# Tuning a minibinder against an SRPBCC domain-containing protein

The binder covers a stretch of β-sheet and its adjoining loops on an SRPBCC domain-containing protein from Gammaproteobacteria. Leucines, valines and prolines make up much of this surface, alongside basic and polar side chains. The binder, a 77-residue minibinder, meets it with helices 1 and 3.

Target sequence: MLKRYLVDEVTDTRASRKQAFKLFADAENWSSWCSVVRHARLLNGGWRPGALLLFVADLPRLPPAPVVVKVLEYKENERITWGLQLPFARVIHRFTFIDDEQGGCRVHQEEWSEGLMTLLTWPAGKLIHRFDTRFAAEYAAMF

Starting binder sequence: NQDEEDDKEFIKDMESVAKKFEKLKKEGKLSLGITLKEAKKLIKKVKKKVKNPKQRKKLIWWAIIFFIQVIYTLVFN

Predicted structure:
């Protein structure tokens, strides 16, 4: 299977793993601290595999746009994964929450594309990286 | 402000549609005809209720993008 990593970053926080996960999992609150998220909501009740997550991306110099993703994996205090399905590709976004053994939490953010569209230059890769980097930085600043 | 309230109402409508589609998919009753009917209904509501023309155009585009993504997510998974 063809696979192209777009983001592979670690963000350190002083928060405990449980505290870091709790803030992250409150998707409706993302817009209160993240400048690149105008709105966010789980559309059908809560975090679980198969749930739909909506967020409105708001990058500078671009019109805001909704993104609907499907939750692929939810492991409380450990990992959240979602995917965006496209023709001939999908884009997977994963957050892993790791104790740093000093009371803090490392958050590993990964985003990659899979499928035939991955063979072609993915024009949104730079935008994805800019979004993810800003999100991670502003998230960490909450602690 | 009214634009922010229009955004919030639209997002509630999208949530309602997503719940309906998930239920219909589980029952084996989700079809392209039903998804197009709901898309037309949501776009009609935006045209009728959103007063600011710029905001209205934006939310119509949000509806189009939302339904394309939902169709791919629910139909091809």
């Amino acid at each position: 299977m063809l696979k192209r990593y777009l983001v592979d970053e670690v963000t350190d926080t002083r928060a405990s793993r449980k505290q870091a996960f709790k803030l992250f999992a409150d998707a409706e609150n993302w817009s209160s601290w993240c400048s690149v998220v105008r709105h966010a909501r789980l559309l059908n009740g809560g975090w679980r595999p198969g749930a739909l997550l909506l967020f409105v991306a708001d990058l500078p110099r671009l019109p805001p746009a909704p993104v609907v993703v499907k939750v692929l994996e939810y492991k409380e205090n450990e990992r959240i994964t979602w995917g965006l399905q496209l023709p001939f590709a999908r884009v997977i976004h994963r957050f892993t929450f790791i104790d740093d053994e000093q009371g803090g939490c490392r958050v590993h953010q990964e985003e990659w594309s899979e499928g035939l569209m991955t063979l072609l230059t993915w024009p949104a890769g730079k935008l994805i990286h800019r979004f993810d980097t800003r999100f991670a930085a502003e998230y960490a600043a909450m602690f | 402000n009214q634009d922010e309230e229009d955004d919030k109402e639209f997002i509630k409508d999208m949530e309602s549609v997503a719940k309906k589609f998930e239920k219909l998919k589980k029952e084996g009753k989700l079809s392209l005809g039903i998804t197009l009917k709901e898309a037309k209904k949501l776009i009609k509501k935006v045209k009728k209720k959103v007063k600011n023309p710029k905001q209205r155009k934006k939310l119509i585009w949000w509806a189009i993008i939302f339904f394309i993504q939902v169709i791919y997510t629910l139909v091809f998974n």

The structures and binding changes described for each variant are computed predictions, not measurements. Every variant is made from the best design so far and compared with it.

## 1. E15W/W62F/Q69F

The E15W/W62F/Q69F variant shows far poorer predicted binding than the starting design. Beforehand, binder Glu15 forms a salt bridge with target Arg41, binder Trp62 hydrogen-bonds to the target backbone at Pro64, and binder Gln69 does so at Pro66 and Val68. Tryptophan carries no charge and a phenylalanine side chain cannot make those hydrogen bonds, which may explain the drop. The variant cannot be placed reliably, so its contacts are unknown.

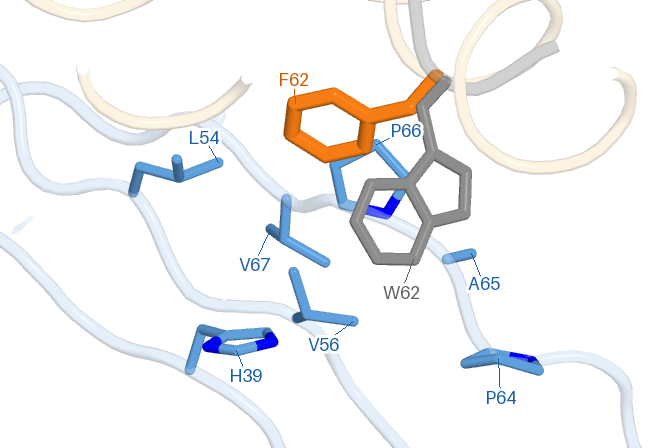
W62F laid onto the earlier design's pose, with the old side chain gray, the new one orange, and target residues including Val56, Pro64 and Pro66 blue. These views use one predicted model apiece and draw its polar contacts as dashes; some don't hold up in repeat predictions, and the text doesn't count them.

## 2. E15W/Y72M/N77H

Checked in silico, E15W/Y72M/N77H looks like a downgrade. Binder Trp15 still lies against target Arg41 and Leu43, but without the salt bridge, and helix 1 also loses contacts with target His39 and Leu54. Binder Met72 covers target Gln85 through Pro87, and the backbone of binder His77 hydrogen-bonds to target Lys70. The losses along helix 1 plausibly outweigh these additions.

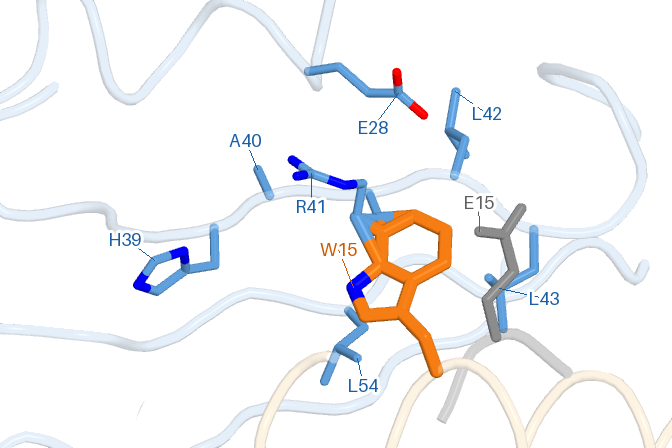
E15W beside target Arg41, Leu42 and Leu43.

## 3. D7T/E22Y

Should D7T/E22Y be made, recognition of the target is predicted to improve. Binder position 7 gives up its hydrogen bond to target His39, and the threonine only grazes target Arg38. Binder position 22 loses a salt bridge to target Arg48 and a hydrogen bond to target Asn44, and instead rests its new ring on Asn44 and neighbouring Leu52.

Elsewhere, binder Ile11 moves from target Leu54 to Val56, and binder Glu15 gains a hydrogen bond to target His39. The ring and the rearranged contacts may both help, though neither change is tested alone. Both are carried forward.

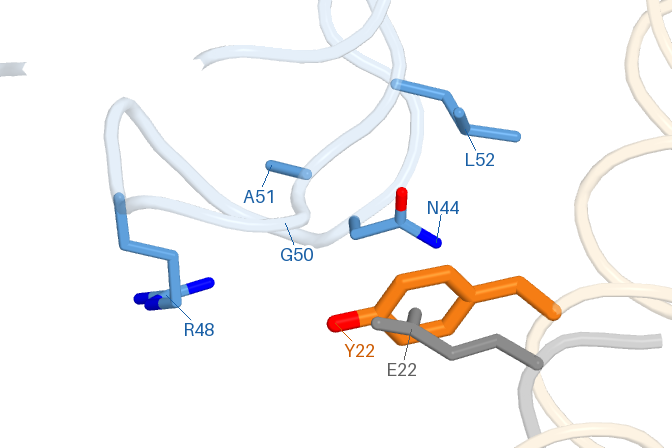
E22Y beside target Asn44, Arg48 and Leu52.

## 4. W62Y/Q69R

Against the best design so far, W62Y/Q69R loses heavily on predicted affinity. Binder Trp62 had covered target Val56, Pro64 and Pro66, while binder Gln69 had hydrogen-bonded to the target backbone. Tyrosine puts its hydrogen-bond donor in a different place, and arginine brings a long, charged side chain beside target Val67 and Leu84. Either could spoil the fit, but no dependable complex emerges to show how.

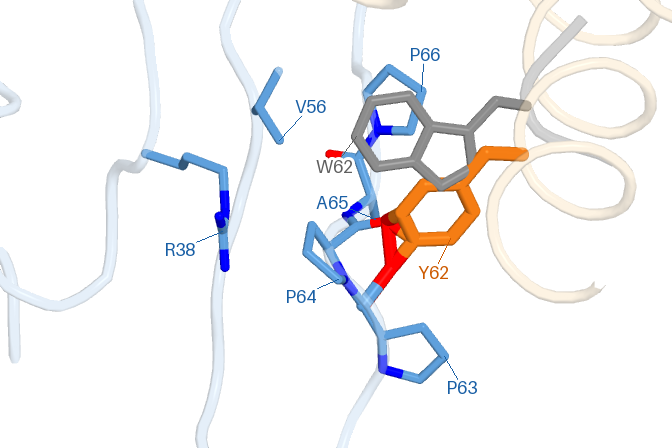
W62Y with target Val56, Pro64 and Pro66.

## 5. E4N/F66Y

Computed affinity following E4N/F66Y turns out much lower. Binder position 4 loses a faint contact with target Arg38, while binder Tyr66 sits on target Val68 as the phenylalanine did. Binder Ile11 slips off target Val56. A hydroxyl may be costly in this nonpolar spot, but the contacts do not explain so large a drop.

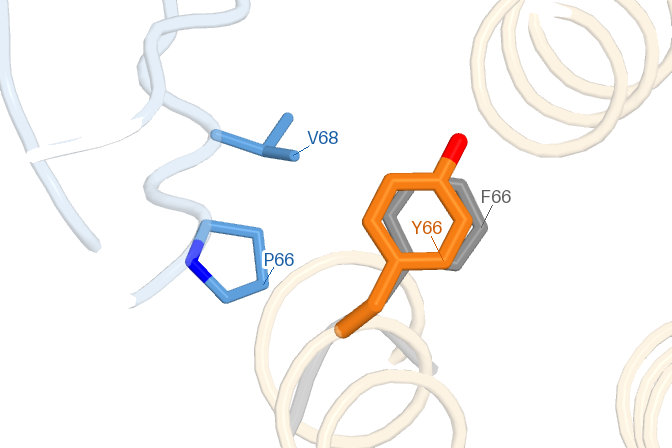
F66Y beside target Pro66 and Val68.

## 6. E4W/I65L

The E4W/I65L variant shows essentially unchanged predicted binding. Binder Trp4 leans on target Arg38, which the glutamate hardly reached, and binder Leu65 loses the isoleucine's light touch on target Pro66. Both positions seem peripheral, although opposing effects could cancel. Neither change is kept.

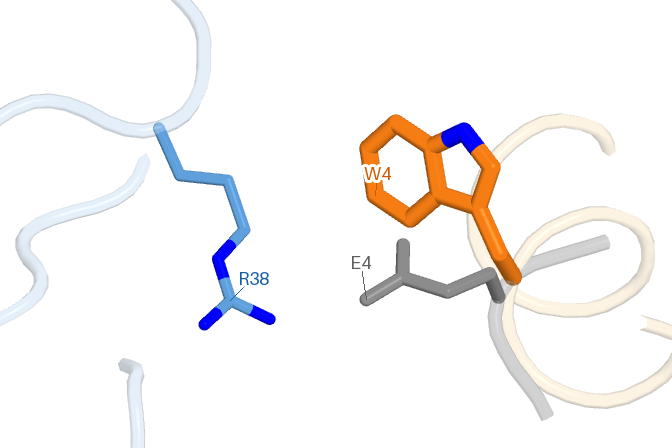
E4W beside target Arg38.

## 7. A18W/Y22Q/Q69Y

In silico, A18W/Y22Q/Q69Y looks like a severe downgrade. Large rings replace binder Ala18, which faced target Leu43 and Leu52, and binder Gln69, which bonded to the target backbone. Meanwhile, binder position 22 loses the ring that lay on target Asn44. Crowding and lost hydrogen bonds are reasonable suspects, but the variant's position on the target is uncertain.

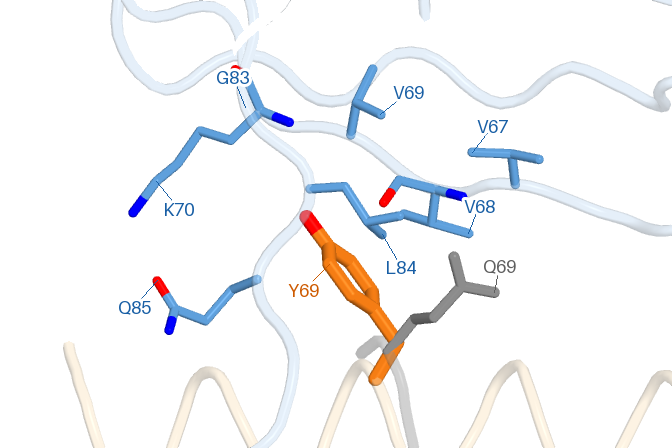
Q69Y laid onto the earlier design's pose, near target Val67, Val68 and Leu84.

## 8. T7D/K19M/Q69D

Should T7D/K19M/Q69D be made, recognition is expected to stay about the same. Binder Asp7 turns a marginal contact with target Arg38 into a salt bridge, and binder Met19 touches target Leu43 as the lysine did. The shorter binder Asp69 keeps the hydrogen bond to the target backbone at Val68 but loses the one at Pro66. A gain and a loss may offset each other, and the changes are set aside.

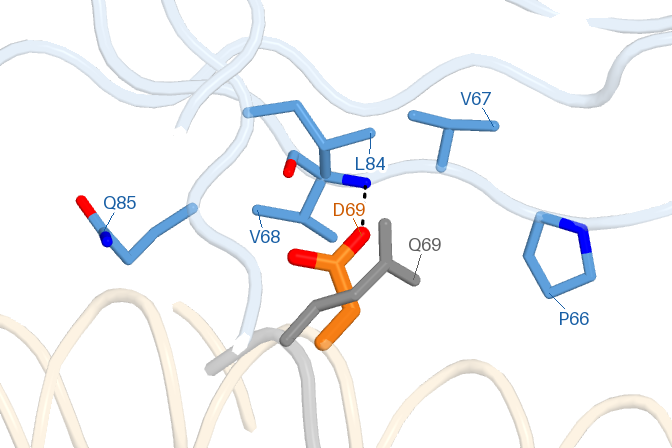
Q69D beside target Pro66, Val67 and Val68.

## 9. Y22Q/T73N

Against the best design so far, Y22Q/T73N loses by a wide margin on modelled affinity. Binder Gln22 still touches target Leu52 and hydrogen-bonds to the backbone of target Gly50, but no longer covers target Asn44. Binder position 73 exchanges its packing against target Lys70 for hydrogen bonds to target Val68 and Lys70. Polar groups must shed water to pair up, so the new bonds may not repay the lost packing.

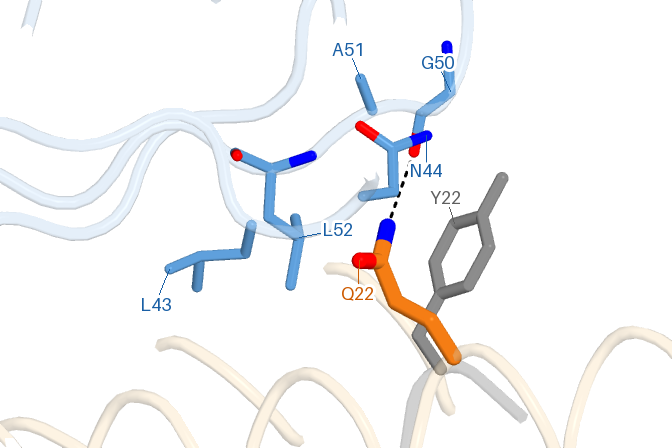
Y22Q beside target Asn44, Gly50 and Leu52.

## 10. A18T/Y22L/Q69V

Predicted affinity following A18T/Y22L/Q69V turns out far lower. Binder Thr18 makes firmer contact with target Leu43, and binder Leu22 keeps the tyrosine's partners. Binder Val69 still reaches target Leu84, but its side chain cannot hydrogen-bond to the target backbone. That loss may contribute, along with binder Trp62 parting from target Val56.

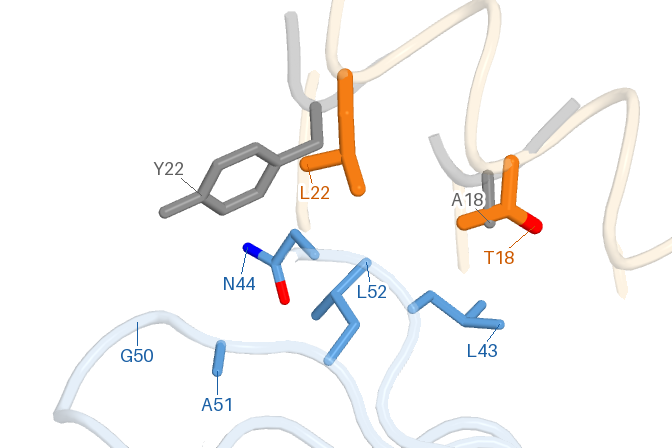
Y22L and A18T beside target Leu43, Asn44 and Leu52.

## 11. E4Q/A18F/Y72F

The E4Q/A18F/Y72F variant shows much poorer computed binding. Binder position 4 loses its slight contact with target Arg38, and binder Phe72 covers target Gln85, Leu86 and Pro87 just as the tyrosine did. Binder Phe18 reaches far beyond the alanine, meeting target Leu43, Leu52, Leu53, Leu54 and Val68, while binder Glu15 comes off Leu43. The bulky ring at position 18 may act as a wedge, touching more of the target while worsening the overall fit.

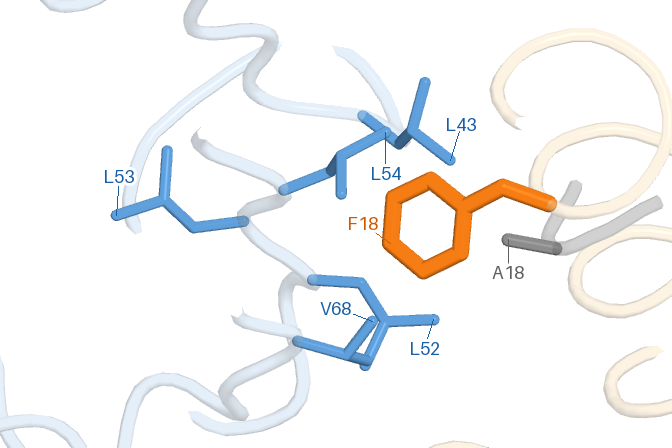
A18F among target Leu43, Leu52, Leu54 and Val68.

## 12. Y22H/T73R

Checked in silico, Y22H/T73R looks like a major downgrade. Histidine offers target Asn44 and Leu52 a smaller ring than binder Tyr22 did. Binder Thr73 had rested against target Lys70, so an arginine there could bring both crowding and charge repulsion. With no trustworthy bound structure, this remains an inference.

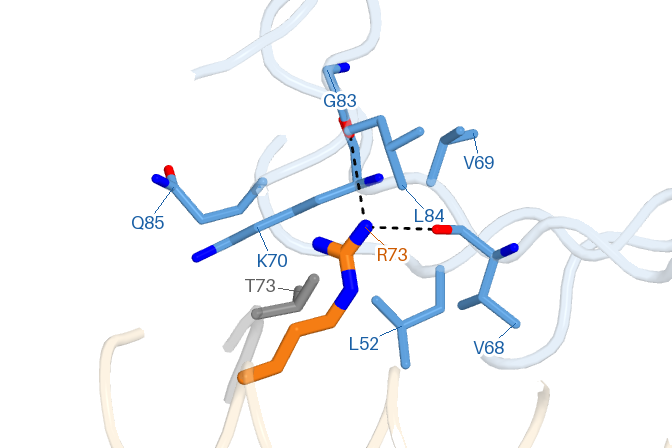
T73R with target Val68, Lys70 and Gln85.

## 13. E15Q/Y22S

Should E15Q/Y22S be made, recognition is predicted to deteriorate sharply. Binder Gln15 hydrogen-bonds to target Arg41 and the backbone of target Leu42, but cannot form the glutamate's salt bridge. Binder Ser22 hydrogen-bonds to target Asn44 without supplying the ring's packing. Contacts with target Val56, Pro66 and Leu84 are also lost, suggesting a cost in both charge pairing and nonpolar burial.

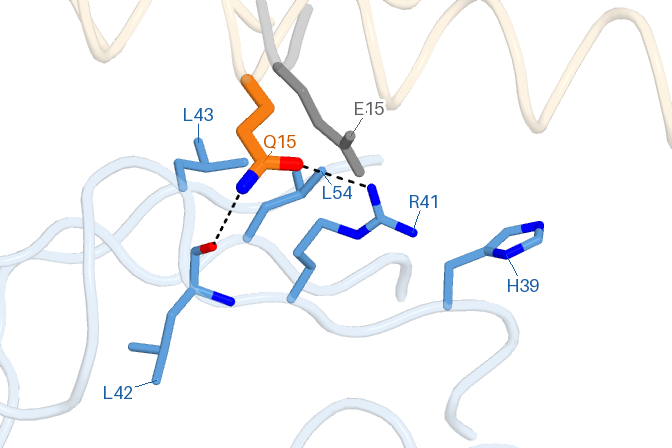
E15Q beside target His39, Arg41 and Leu42.

## 14. Y22M/Y72L

Against the best design so far, Y22M/Y72L loses on predicted affinity. Binder Met22 retains target Asn44 and Leu52 and adds Leu43, and binder Leu72 retains target Gln85 through Pro87. Binder Ile11, however, leaves target Val56. Since the changed residues keep their partners, shape may matter: flat rings could suit these patches better than aliphatic side chains.

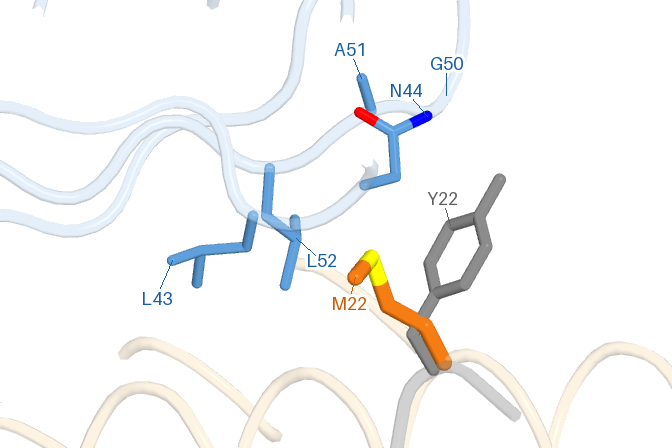
Y22M beside target Leu43, Asn44 and Leu52.

## 15. I11V/V70M

Modelled affinity following I11V/V70M turns out lower. Binder Val11, one carbon smaller than isoleucine, still meets target His39 but falls short of target Val56. Binder Met70 contacts target Val68 as the valine did. The shorter reach at position 11 is the visible loss, though the methionine may also contribute.

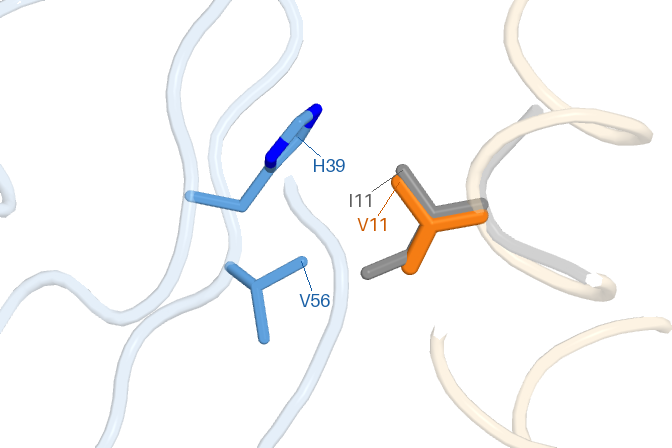
I11V beside target His39 and Val56.

## 16. I11N/W62I

The I11N/W62I variant shows far poorer predicted binding. Binder Ile11 and Trp62 had both rested on target Val56. Asparagine makes the first position polar, and isoleucine deprives the second of its broad ring and its hydrogen bond to the backbone of target Pro64. No reliable arrangement is found, consistent with disruption of this nonpolar cluster.

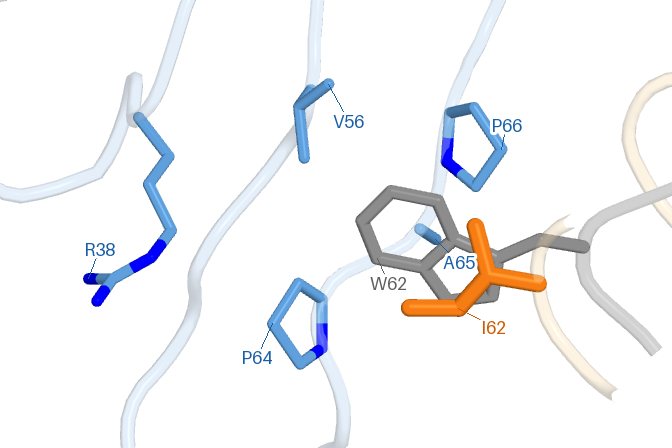
W62I with target Val56, Pro64 and Pro66.

## 17. V70L/Y72F

In silico, V70L/Y72F looks like a major upgrade. Binder Leu70 only brushes target Leu52 and Val68, whereas the valine sat firmly on Val68. Binder Phe72 keeps the tyrosine's contacts with target Gln85, Leu86 and Pro87. The gains appear next door, where binder Thr73 now touches target Val69, bonds through its own backbone to target Lys70, and hydrogen-bonds to the backbone of target Gln85.

The pair may let the end of helix 3 settle more closely. Y72F also appears in the much poorer variant 11, so it is no guarantee of improvement. Both changes are carried forward.

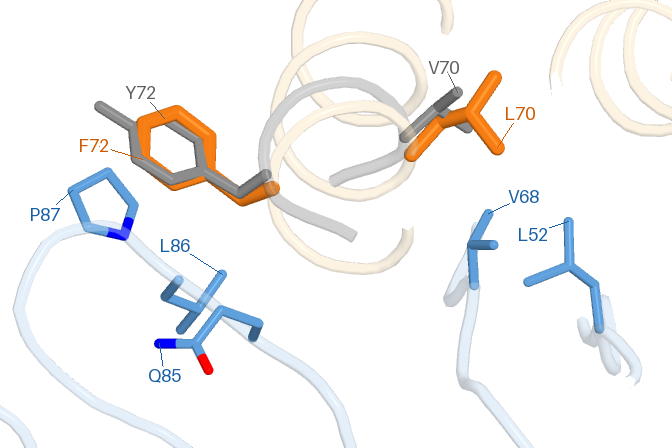
Y72F and V70L with target Leu52, Val68, Gln85, Leu86 and Pro87.

## 18. T7E/A18S/K19E

Should T7E/A18S/K19E be made, recognition is expected to improve. Binder Glu7 forms a salt bridge with target Arg38, which the threonine scarcely reached. Binder Lys19 had lain on target Leu43, near the like charge of target Arg41; Glu19 removes that repulsion and hydrogen-bonds to both the side chain and backbone of target Asn44. Binder Ser18, like the alanine, makes only light contact.

Better charge matching probably outweighs binder Tyr22's loss of contact with target Leu52. All three changes are kept.

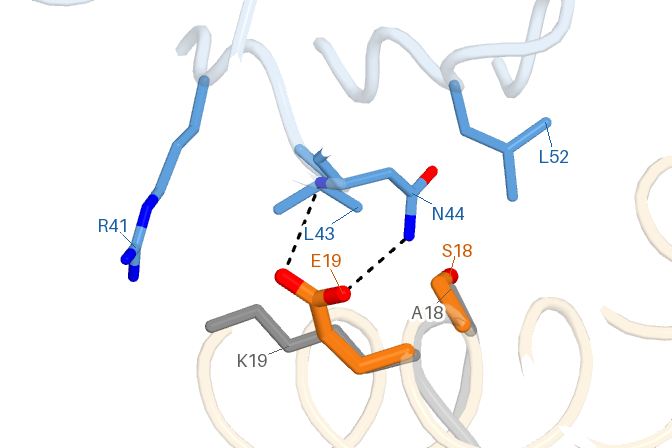
K19E and A18S with target Arg41, Leu43, Asn44 and Leu52.

## The resulting design

Variant 18 is the best design overall. It differs from the start by D7E/A18S/K19E/E22Y/V70L/Y72F and is predicted to bind far better, with a confidently modelled interface.

Final binder sequence: NQDEEDEKEFIKDMESVSEKFYKLKKEGKLSLGITLKEAKKLIKKVKKKVKNPKQRKKLIWWAIIFFIQLIFTLVFN

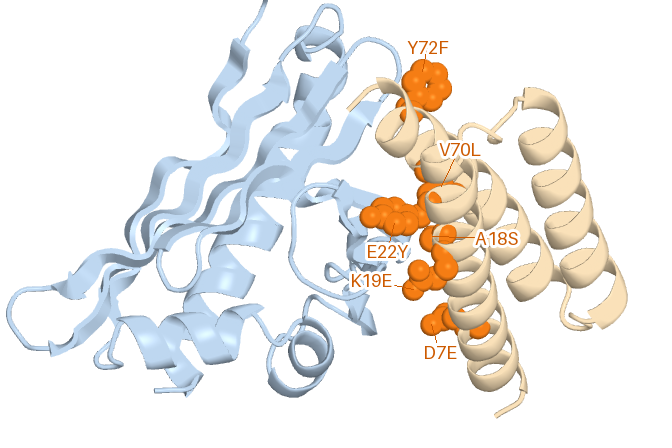
The whole final complex, with the target pale blue, the binder pale orange, and side chains that differ from the start as orange spheres.

## What this target wants from a binder

Because every variant combines changes, preferences at single positions are inferences. Along binder helix 1, the predictions favor glutamates at positions 7, 15 and 19, facing target Arg38, Arg41 and Asn44 respectively. They also favor an isoleucine at 11 that reaches target Val56, a small residue at 18, and tyrosine at 22 against target Asn44. Binder Met14, never varied, adds nonpolar contact with target Leu54 and Pro66.

Along binder helix 3, they favor Trp62 and Gln69, which combine packing with hydrogen bonds to the target backbone, although aspartate at 69 is tolerated in one combination. They also favor binder Phe66 on target Val68, and binder Leu70 together with Phe72, whose ring covers target Gln85 through Pro87. Binder Thr73 supplies a compact polar side chain beside target Lys70.

The predictions argue against removing the binder's charge at 15, putting large rings at 18 or 69, replacing Tyr22 or Trp62, adding a hydroxyl at 66, or introducing arginine at 69 or 73. Overall, they favor acidic residues along the target's basic edge and closely fitting nonpolar side chains over its sheet, with the hydrogen bonds to its backbone preserved.